Target: DUF551 domain-containing protein from Alcaligenaceae, possibly one domain of a longer chain: MSNWQPVTTNPPAAGQYEARIQMSEGRFLPIMVRYWDGTKWYSRTGRRYTGFGNCGDLSQQSWRPIPTDGGA
Starting binder, a nanobody, numbered sequentially along the chain: EVQLVESGGGLVQPGGSLRLSCAASGGIDDDYIMGWFRQAPGKEREFVAAITMGTGYTAYADSVKGRFTISADNSKNTAYLQMNSLKPEDTAVYYCAKLNDYASFDWGQGTLVTVSS

Co-folded model of the target and the binder:
């Protein structure tokens, strides 16, 4: 079940999240990893500002907690 | 400054295969998205395939699933599009694309692919 949240909703904690950008109805670019520092979104490592969550059409951008390997 | 160096393309018969390459120059210490869009004469540019460099997540347009495969060589910052079972409707200019730091795409110069007898 999808647990994607819009970027207009802040993540609960600083850290890495899966991120994606919608191209059209039901169609998405591949999943990325992005870092939320508590206030802004950054690259996966947190070293570089990126557009995800900060630029573009934010209504088409979403994030979710990185799935854990709950016991493999 | 990011530059996209494209290669591949050409004329091929229906049922044939081609492989496109796109290399991004510039230091990138993170995952990023590269892929291809295509545009046939008189039509809008449409998404073909994309891959997240590093992690390998992919996405494909329905019209190419099962026929096209996108892959990456992360050590060369290069993506490849293997196009099999080509059809006349695949004829288009194929543009390499990279998602930039402004949530938009940087585009390559375009590579013509013609599928015809």
């Amino acid at each position: 079940m999808s647990n994607w949240q819009p970027v207009t909703t802040n993540p609960p904690a600083a850290g890495q999240y899966e991120a994606r950008i919608q191209m059209s109805e039901g169609r998405f670019l591949p999943i990325m990893v992005r870092y939320w520092d508590g206030t802004k979104w950054y690259s996966r490592t947190g070293r570089r500002y990126t557009g995800f969550g900060n630029c573009g059409d934010l209504s088409q951008q979403s994030w979710r907690p990185i799935p854990t390997d709950g016991g493999a | 400054e990011v530059q996209l160096v494209e290669s591949g393309g050409g004329l091929v018969q229906p049922g044939g295969s081609l492989r496109l390459s796109c290399a991004a120059s510039g230091g990138i210490d993170d995952d990023y998205i590269m892929g291809w869009f295509r545009q046939a004469p008189g039509k809008e540019r449409e998404f073909v395939a994309a891959i997240t460099m590093g992690t390998g997540y992919t996405a494909y347009a329905d019209s190419v699933k099962g026929r096209f495969t996108i892959s990456a060589d992360n050590s060369k910052n290069t993506a490849y599009l293997q196009m099999n079972s080509l059809k006349p409707e695949d004829t288009a200019v194929y543009y390499c694309a990279k998602l930039n730091d402004y949530a938009s795409f940087d585009w390559g110069q375009g590579t013509l692919v013609t599928v015809s007898s």

Structures and binding effects here are all computed; they are plausible, but no experiment has tested them.

## Variant 1: I33R

The edit I33R, in CDR1, is predicted to be severely damaging, so the incumbent remained the starting design. I33 had rested against target residues L29, P30 and M32, a nonpolar patch. With R33, the model could not place the side chain reliably. A likely reason is that a long, charged arginine is a poor substitute for a compact nonpolar side chain against such a surface.

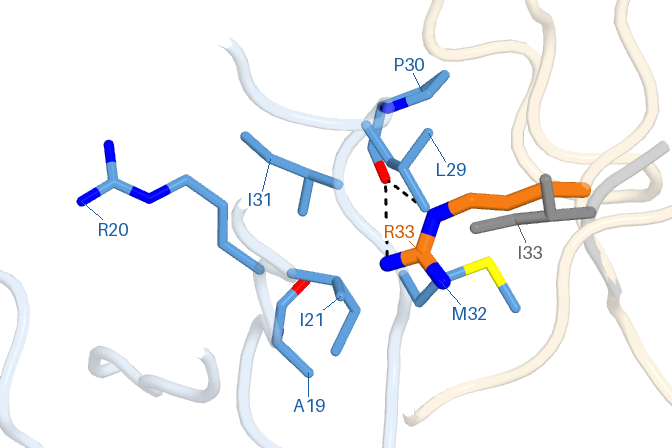
Close-up of I33R with target residues A19, R20, I21, L29, P30, I31 and M32; the old side chain is gray, the new one orange and the target blue. Only one of the repeated predictions is pictured each time, with dashes for its possible hydrogen bonds; a bond that most other predictions lack is treated as absent in the text.

## Variant 2: T55R and D101A

Together, T55R in CDR2 and D101A in CDR3 are predicted to weaken binding, and the incumbent stayed. T55 had made only slight contact with the target's I31; R55 lay against V33 instead. D101 had formed a salt bridge with the target's R48, which A101 cannot do, although the backbone at 101 still hydrogen-bonded to G51 and now also to F52. Losing the charge pair may explain the drop, but the two edits were not separated.

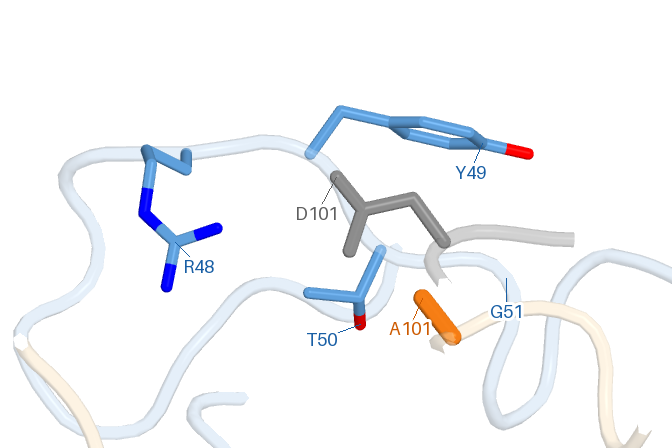
Close-up of D101A with target residues R48, Y49, T50 and G51.

## Variant 3: Y102S

Y102S, in CDR3, is predicted to be tolerated, with essentially no change in affinity; the incumbent was kept. Y102 had only grazed the target's G51, C55 and G56, and S102 touched the same three residues just as lightly. Little contact was at stake, which probably explains why removing a large aromatic ring made so little difference.

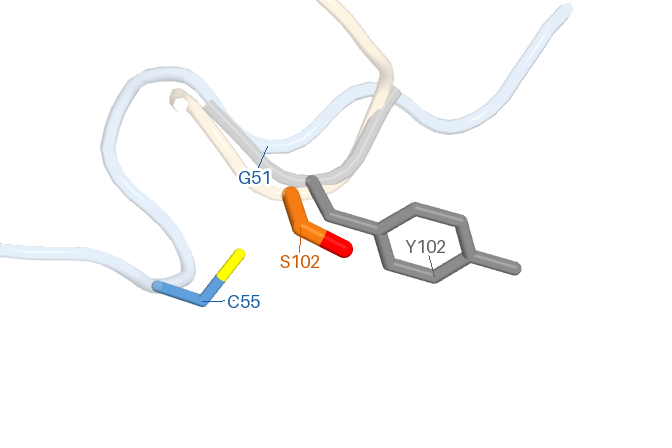
Close-up of Y102S with target residues G51 and C55.

## Variant 4: A103N

With A103N, also in CDR3, predicted binding is stronger, and this variant became the incumbent. A103 had only made contact with the target's G51. N103 kept that contact, and its side chain added hydrogen bonds to the backbone of G51, F52 and C55. Nearby, the binder's L99 moved from M32 to L29. The gain plausibly comes from the polar amide, which can pair with exposed backbone where alanine's methyl group cannot.

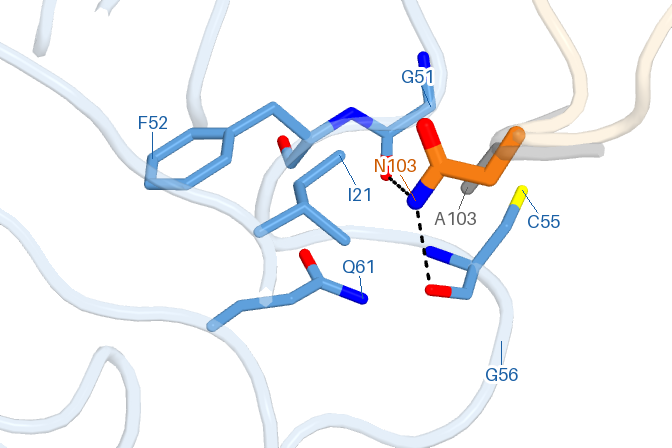
Close-up of A103N with target residues I21, G51, F52, C55, G56 and Q61.

## Variant 5: A50V

A50V, in CDR2, is predicted to bind more weakly than the incumbent, which was retained. Both A50 and V50 sat against the target's P30, so the direct contact survived. Around it, the binder's A59 lost its own contact with P30, while F47 gained one with R27 and T52 one with M32. The bulkier valine may crowd this spot, though the contacts alone do not settle the matter.

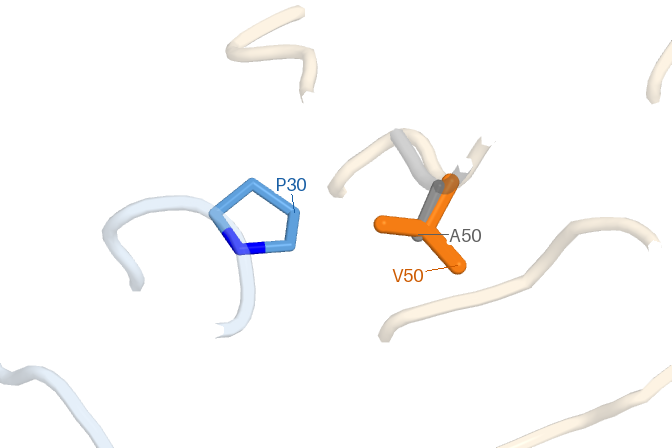
Close-up of A50V with target residue P30.

## Variant 6: N103G

N103G is predicted to be damaging, and the incumbent, with N103, was carried forward. N103 had bonded through its side chain to the backbone of the target's G51, F52 and C55, and had lain against G51. G103 kept no lasting contact with the target, and the binder's L99 also lost its contact with L29. Glycine has no side chain to offer here, which probably accounts for the loss.

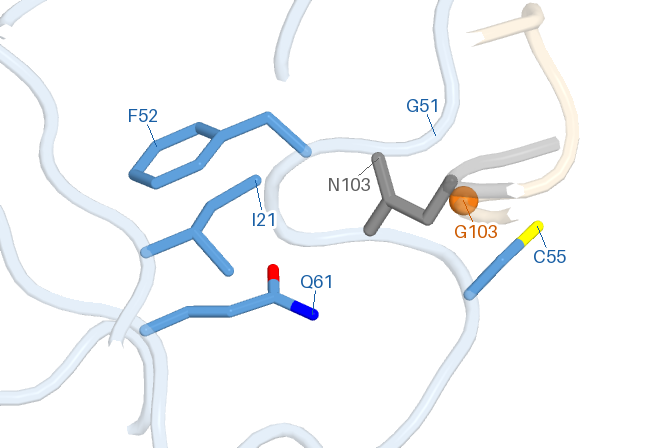
Close-up of N103G with target residues I21, G51, F52, C55 and Q61.

## Variant 7: Y102D

For Y102D, predicted affinity falls, so the incumbent did not change. Y102 had brushed C55 on the target, and D102 brushed G51 instead; neither contact was substantial. The binder's neighboring L99 lost its contact with L29. An added negative charge may be unwelcome in this part of CDR3, but the direct contacts at 102 are too slight to explain the result fully.

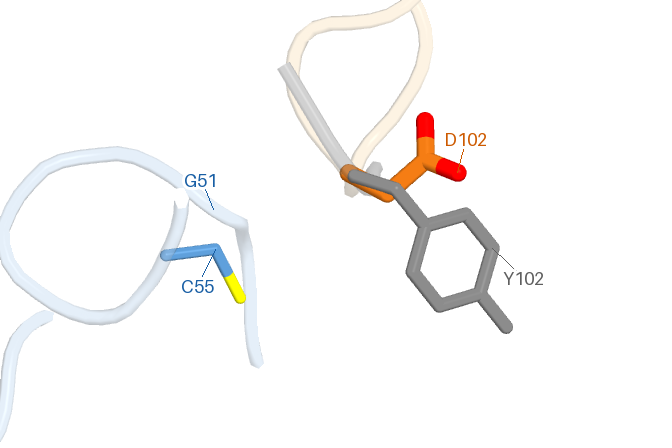
Close-up of Y102D with target residues G51 and C55.

## Variant 8: Y102W

Y102W is predicted to leave affinity about where it was, and the incumbent stayed in place. Both Y102 and W102 made only a glancing contact with the target's C55. One aromatic side chain replaced another, and the larger ring found no additional surface to cover, which fits the flat outcome.

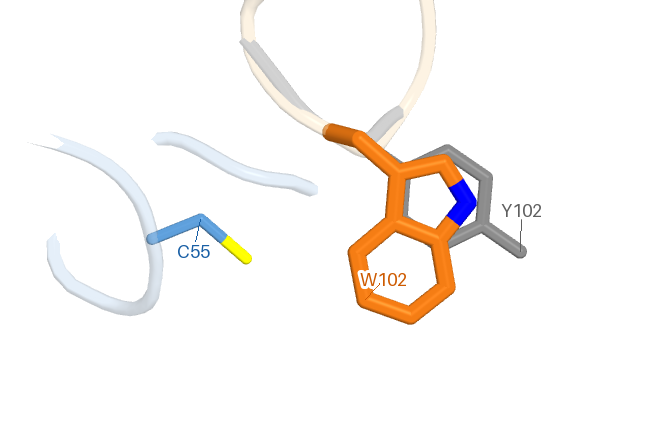
Close-up of Y102W with target residue C55.

## Variant 9: N103D

N103D is predicted to weaken binding, and N103 stayed in the incumbent. The asparagine side chain had hydrogen-bonded to the backbone of G51, F52 and C55. D103 kept only the bond to F52, along with contacts to G51 and I21, and the binder's D101 lost its contact with T50. The two side chains are close in size, so the negative charge is the likelier culprit.

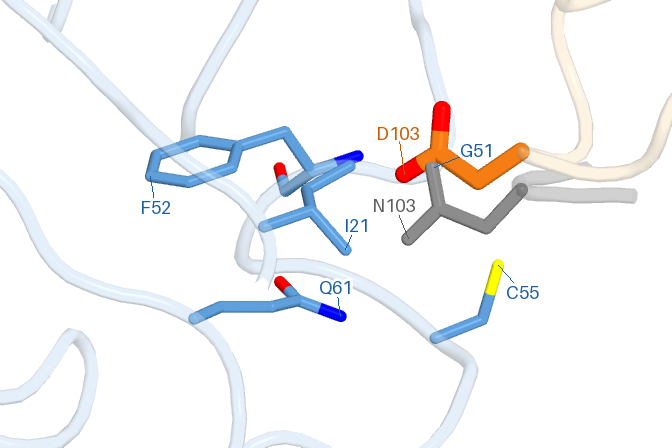
Close-up of N103D with target residues I21, G51, F52, C55 and Q61.

## Variant 10: D29E

D29E, in CDR1, is predicted to be neutral, and the incumbent was not replaced. In the incumbent, D29 made light contact with the target's R44, T45 and R47; E29 made light contact with R47 alone. The edit preserves the negative charge near a basic stretch of the target and adds only a little length, which is consistent with the lack of change.

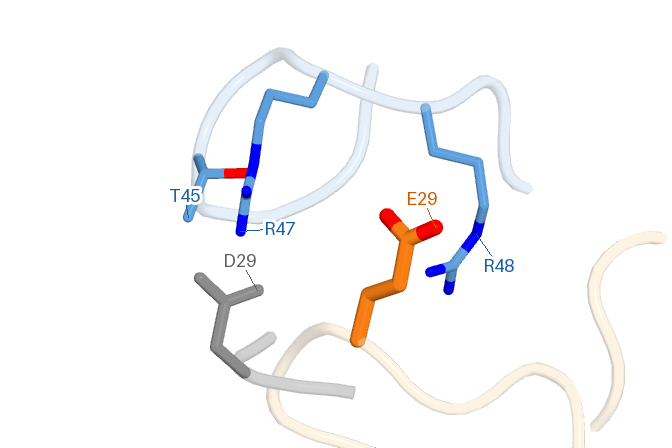
Close-up of D29E with target residues T45, R47 and R48.

## Variant 11: T55H and N103S

The pair T55H, in CDR2, and N103S, in CDR3, is predicted to bind more weakly, so neither was carried forward. H55 made firmer contact with the target's V33 and R44 than T55 had with I31 and V33. S103, however, replaced three hydrogen bonds to the backbone of G51, F52 and C55 with faint touches across that loop and Q61. Serine's shorter side chain may reach less well, but the pair does not show which edit was responsible.

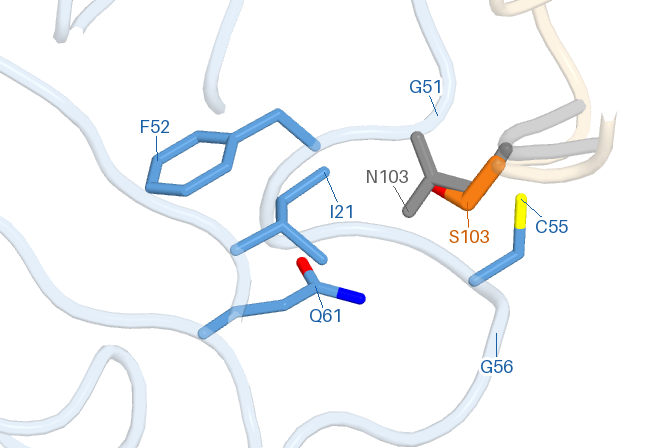
Close-up of N103S with target residues I21, G51, F52, C55, G56 and Q61.

## Variant 12: I33W and T52M

I33W, in CDR1, and T52M, in CDR2, are together predicted to be severely damaging, and the incumbent held. I33 had sat against L29, P30 and M32, while the side chain of T52 had hydrogen-bonded to the backbone of I31. Neither replacement could be placed with confidence. Both new side chains are much larger, so crowding is a reasonable suspicion, but the damage cannot be assigned to either one.

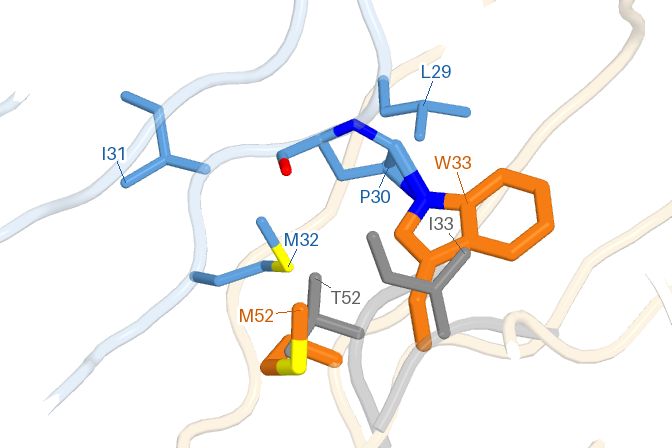
Close-up of I33W and T52M with target residues L29, P30, I31 and M32.

## Variant 13: T55A

T55A is predicted to be tolerated, with no real change in affinity, and the incumbent was retained. T55 had touched the target's I31 and V33 only lightly, and A55 made no lasting contact. Elsewhere, the binder's D31 exchanged its salt bridge with R34 for one with R44 and lost its bond to V33's backbone, while T52 gained contact with M32. The small stake at 55 fits the neutral result.

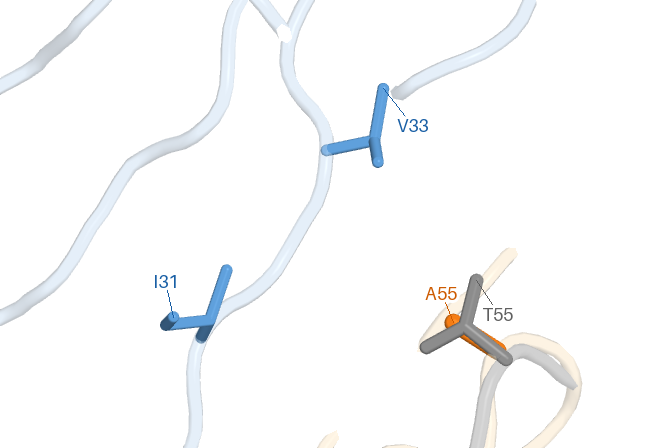
Close-up of T55A with target residues I31 and V33.

## Variant 14: D31W

With D31W, in CDR1, predicted binding is weaker, and D31 remained in the incumbent. The D31 side chain had hydrogen-bonded to V33's backbone, formed a salt bridge with R34 and touched R44. W31 lay against V33 and R44 but made neither polar interaction, and the binder's neighboring D30 lost its contacts with T45. Broad aromatic contact apparently did not make up for the lost polar ones.

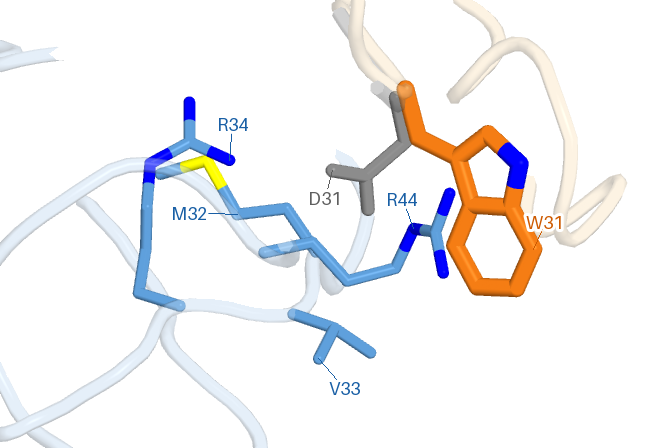
Close-up of D31W with target residues M32, V33, R34 and R44.

## Variant 15: D31I

D31I is predicted to cause a large loss of affinity, so the incumbent was unchanged. I31 still touched the target's R44, and its backbone hydrogen-bonded to R34, but the side chain's bond to V33's backbone and its salt bridge with R34 were gone. D30 again lost its contacts with T45. A purely nonpolar side chain probably suits this polar, arginine-lined spot poorly.

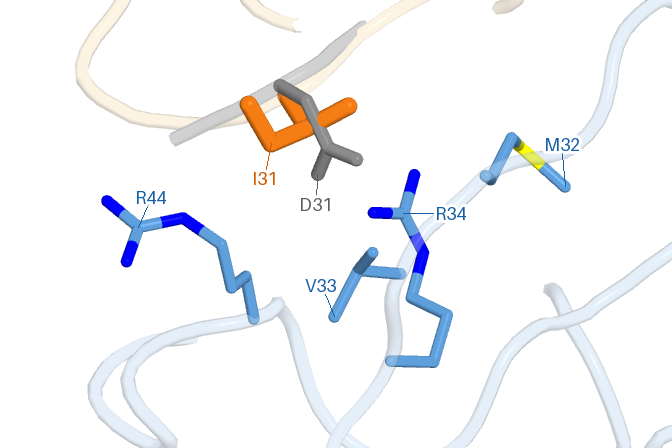
Close-up of D31I with target residues M32, V33, R34 and R44.

## Variant 16: D30Q

D30Q, also in CDR1, is predicted to make little difference, and the incumbent stayed. D30 had hydrogen-bonded to the target's S43 and T45 and lain against S43, R44 and T45; Q30 only skimmed R44. Meanwhile, the backbone of the binder's D31 gained a hydrogen bond to R34. That may have offset some of the loss, but the contacts do not fully explain why so much could go at so little cost.

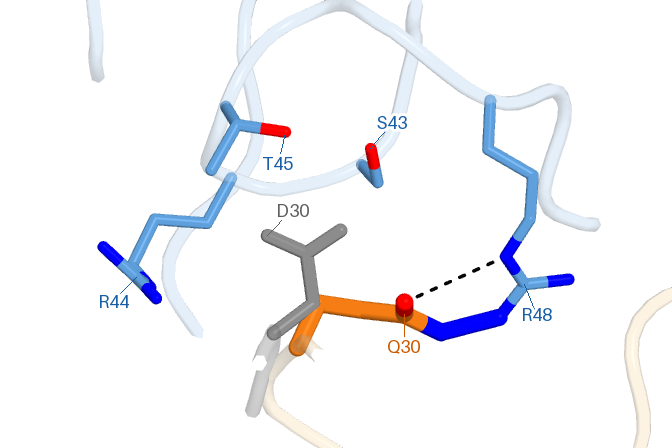
Close-up of D30Q with target residues S43, R44, T45 and R48.

## Variant 17: T52R

T52R, in CDR2, is predicted to be severely damaging, and T52 was kept in the incumbent. The T52 side chain had hydrogen-bonded to the backbone of the target's I31. R52 had no dependable position in the model. Arginine is far longer than threonine and carries a charge, so it probably fits badly beside I31 and its nonpolar neighbors.

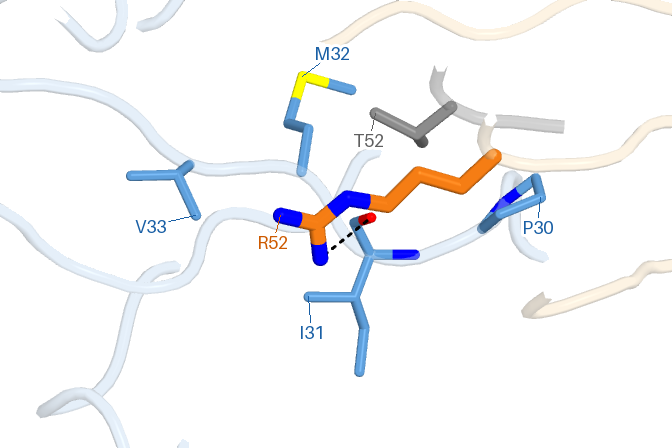
Close-up of T52R with target residues P30, I31, M32 and V33.

## Variant 18: D31N

D31N is predicted to be advantageous, and it became the incumbent. The N31 side chain kept the hydrogen bond to V33's backbone and the contact with R44, and it replaced the salt bridge to R34 with a hydrogen bond. The backbone at 31 also bonded to R34. T52 gained contact with M32, while D30 lost some bonds to S43 and T45. Asparagine seems to supply the polarity needed here without a charge, though the contacts do not show clearly why it surpasses aspartate.

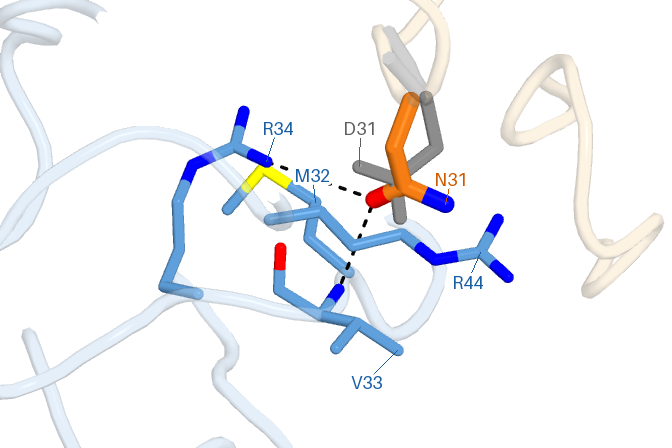
Close-up of D31N with target residues M32, V33, R34 and R44.

## Variant 19: Y57R and N103V

Together, Y57R in CDR2 and N103V in CDR3 are predicted to bind more tightly, and the pair became the incumbent. Y57 had hydrogen-bonded to the target's E18 and touched I31; R57 kept the I31 contact and formed a salt bridge with E18, despite sitting near the like-charged R64. V103 gave up N103's backbone hydrogen bonds but lay against G51 and C55, and L99 regained M32. The new charge pair may help, but the edits were not tested apart.

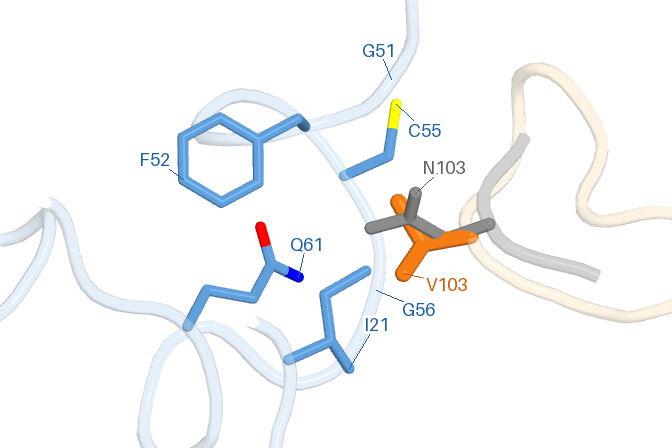
Close-up of N103V with target residues I21, G51, F52, C55, G56 and Q61.

## The final design

The last incumbent is the best design overall. It carries D31N, Y57R and A103V relative to the start, and its predicted affinity is far higher: EVQLVESGGGLVQPGGSLRLSCAASGGIDDNYIMGWFRQAPGKEREFVAAITMGTGRTAYADSVKGRFTISADNSKNTAYLQMNSLKPEDTAVYYCAKLNDYVSFDWGQGTLVTVSS

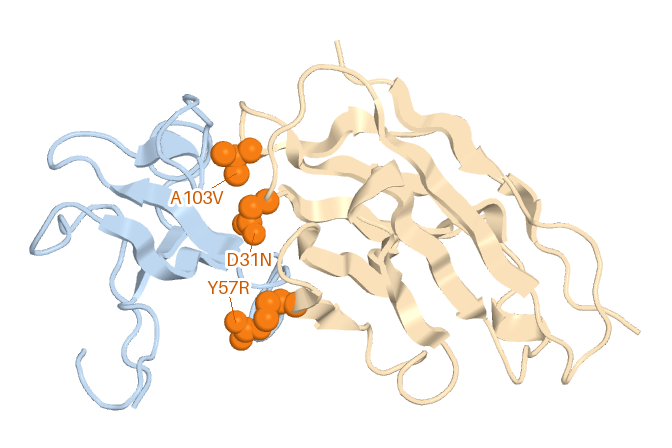
The whole final complex, with the target pale blue, the binder pale orange and the side chains that differ from the start shown as orange spheres.

## What this target wants from a binder

The predictions favor a compact nonpolar side chain at 33, where isoleucine meets L29, P30 and M32; arginine was severely damaging there, and tryptophan failed alongside T52M. Next to it, 52 is best left as threonine, since arginine was badly tolerated, and 50 as alanine rather than valine.

Position 31 calls for a side chain that can hydrogen-bond to V33's backbone and to R34. Asparagine was favored over aspartate, and both over tryptophan and isoleucine.

At 103, asparagine improved on alanine, while glycine and aspartate fell short of asparagine. Valine also appears workable, but it was seen only alongside Y57R. That arginine, facing E18, is promising with the same doubt attached. Keeping D101 opposite R48 is sensible, though its loss was tested only together with T55R.

Positions 29, 30, 55 and 102 seem more forgiving: D29E, D30Q, T55A, Y102S and Y102W changed little. The exception to avoid is aspartate at 102.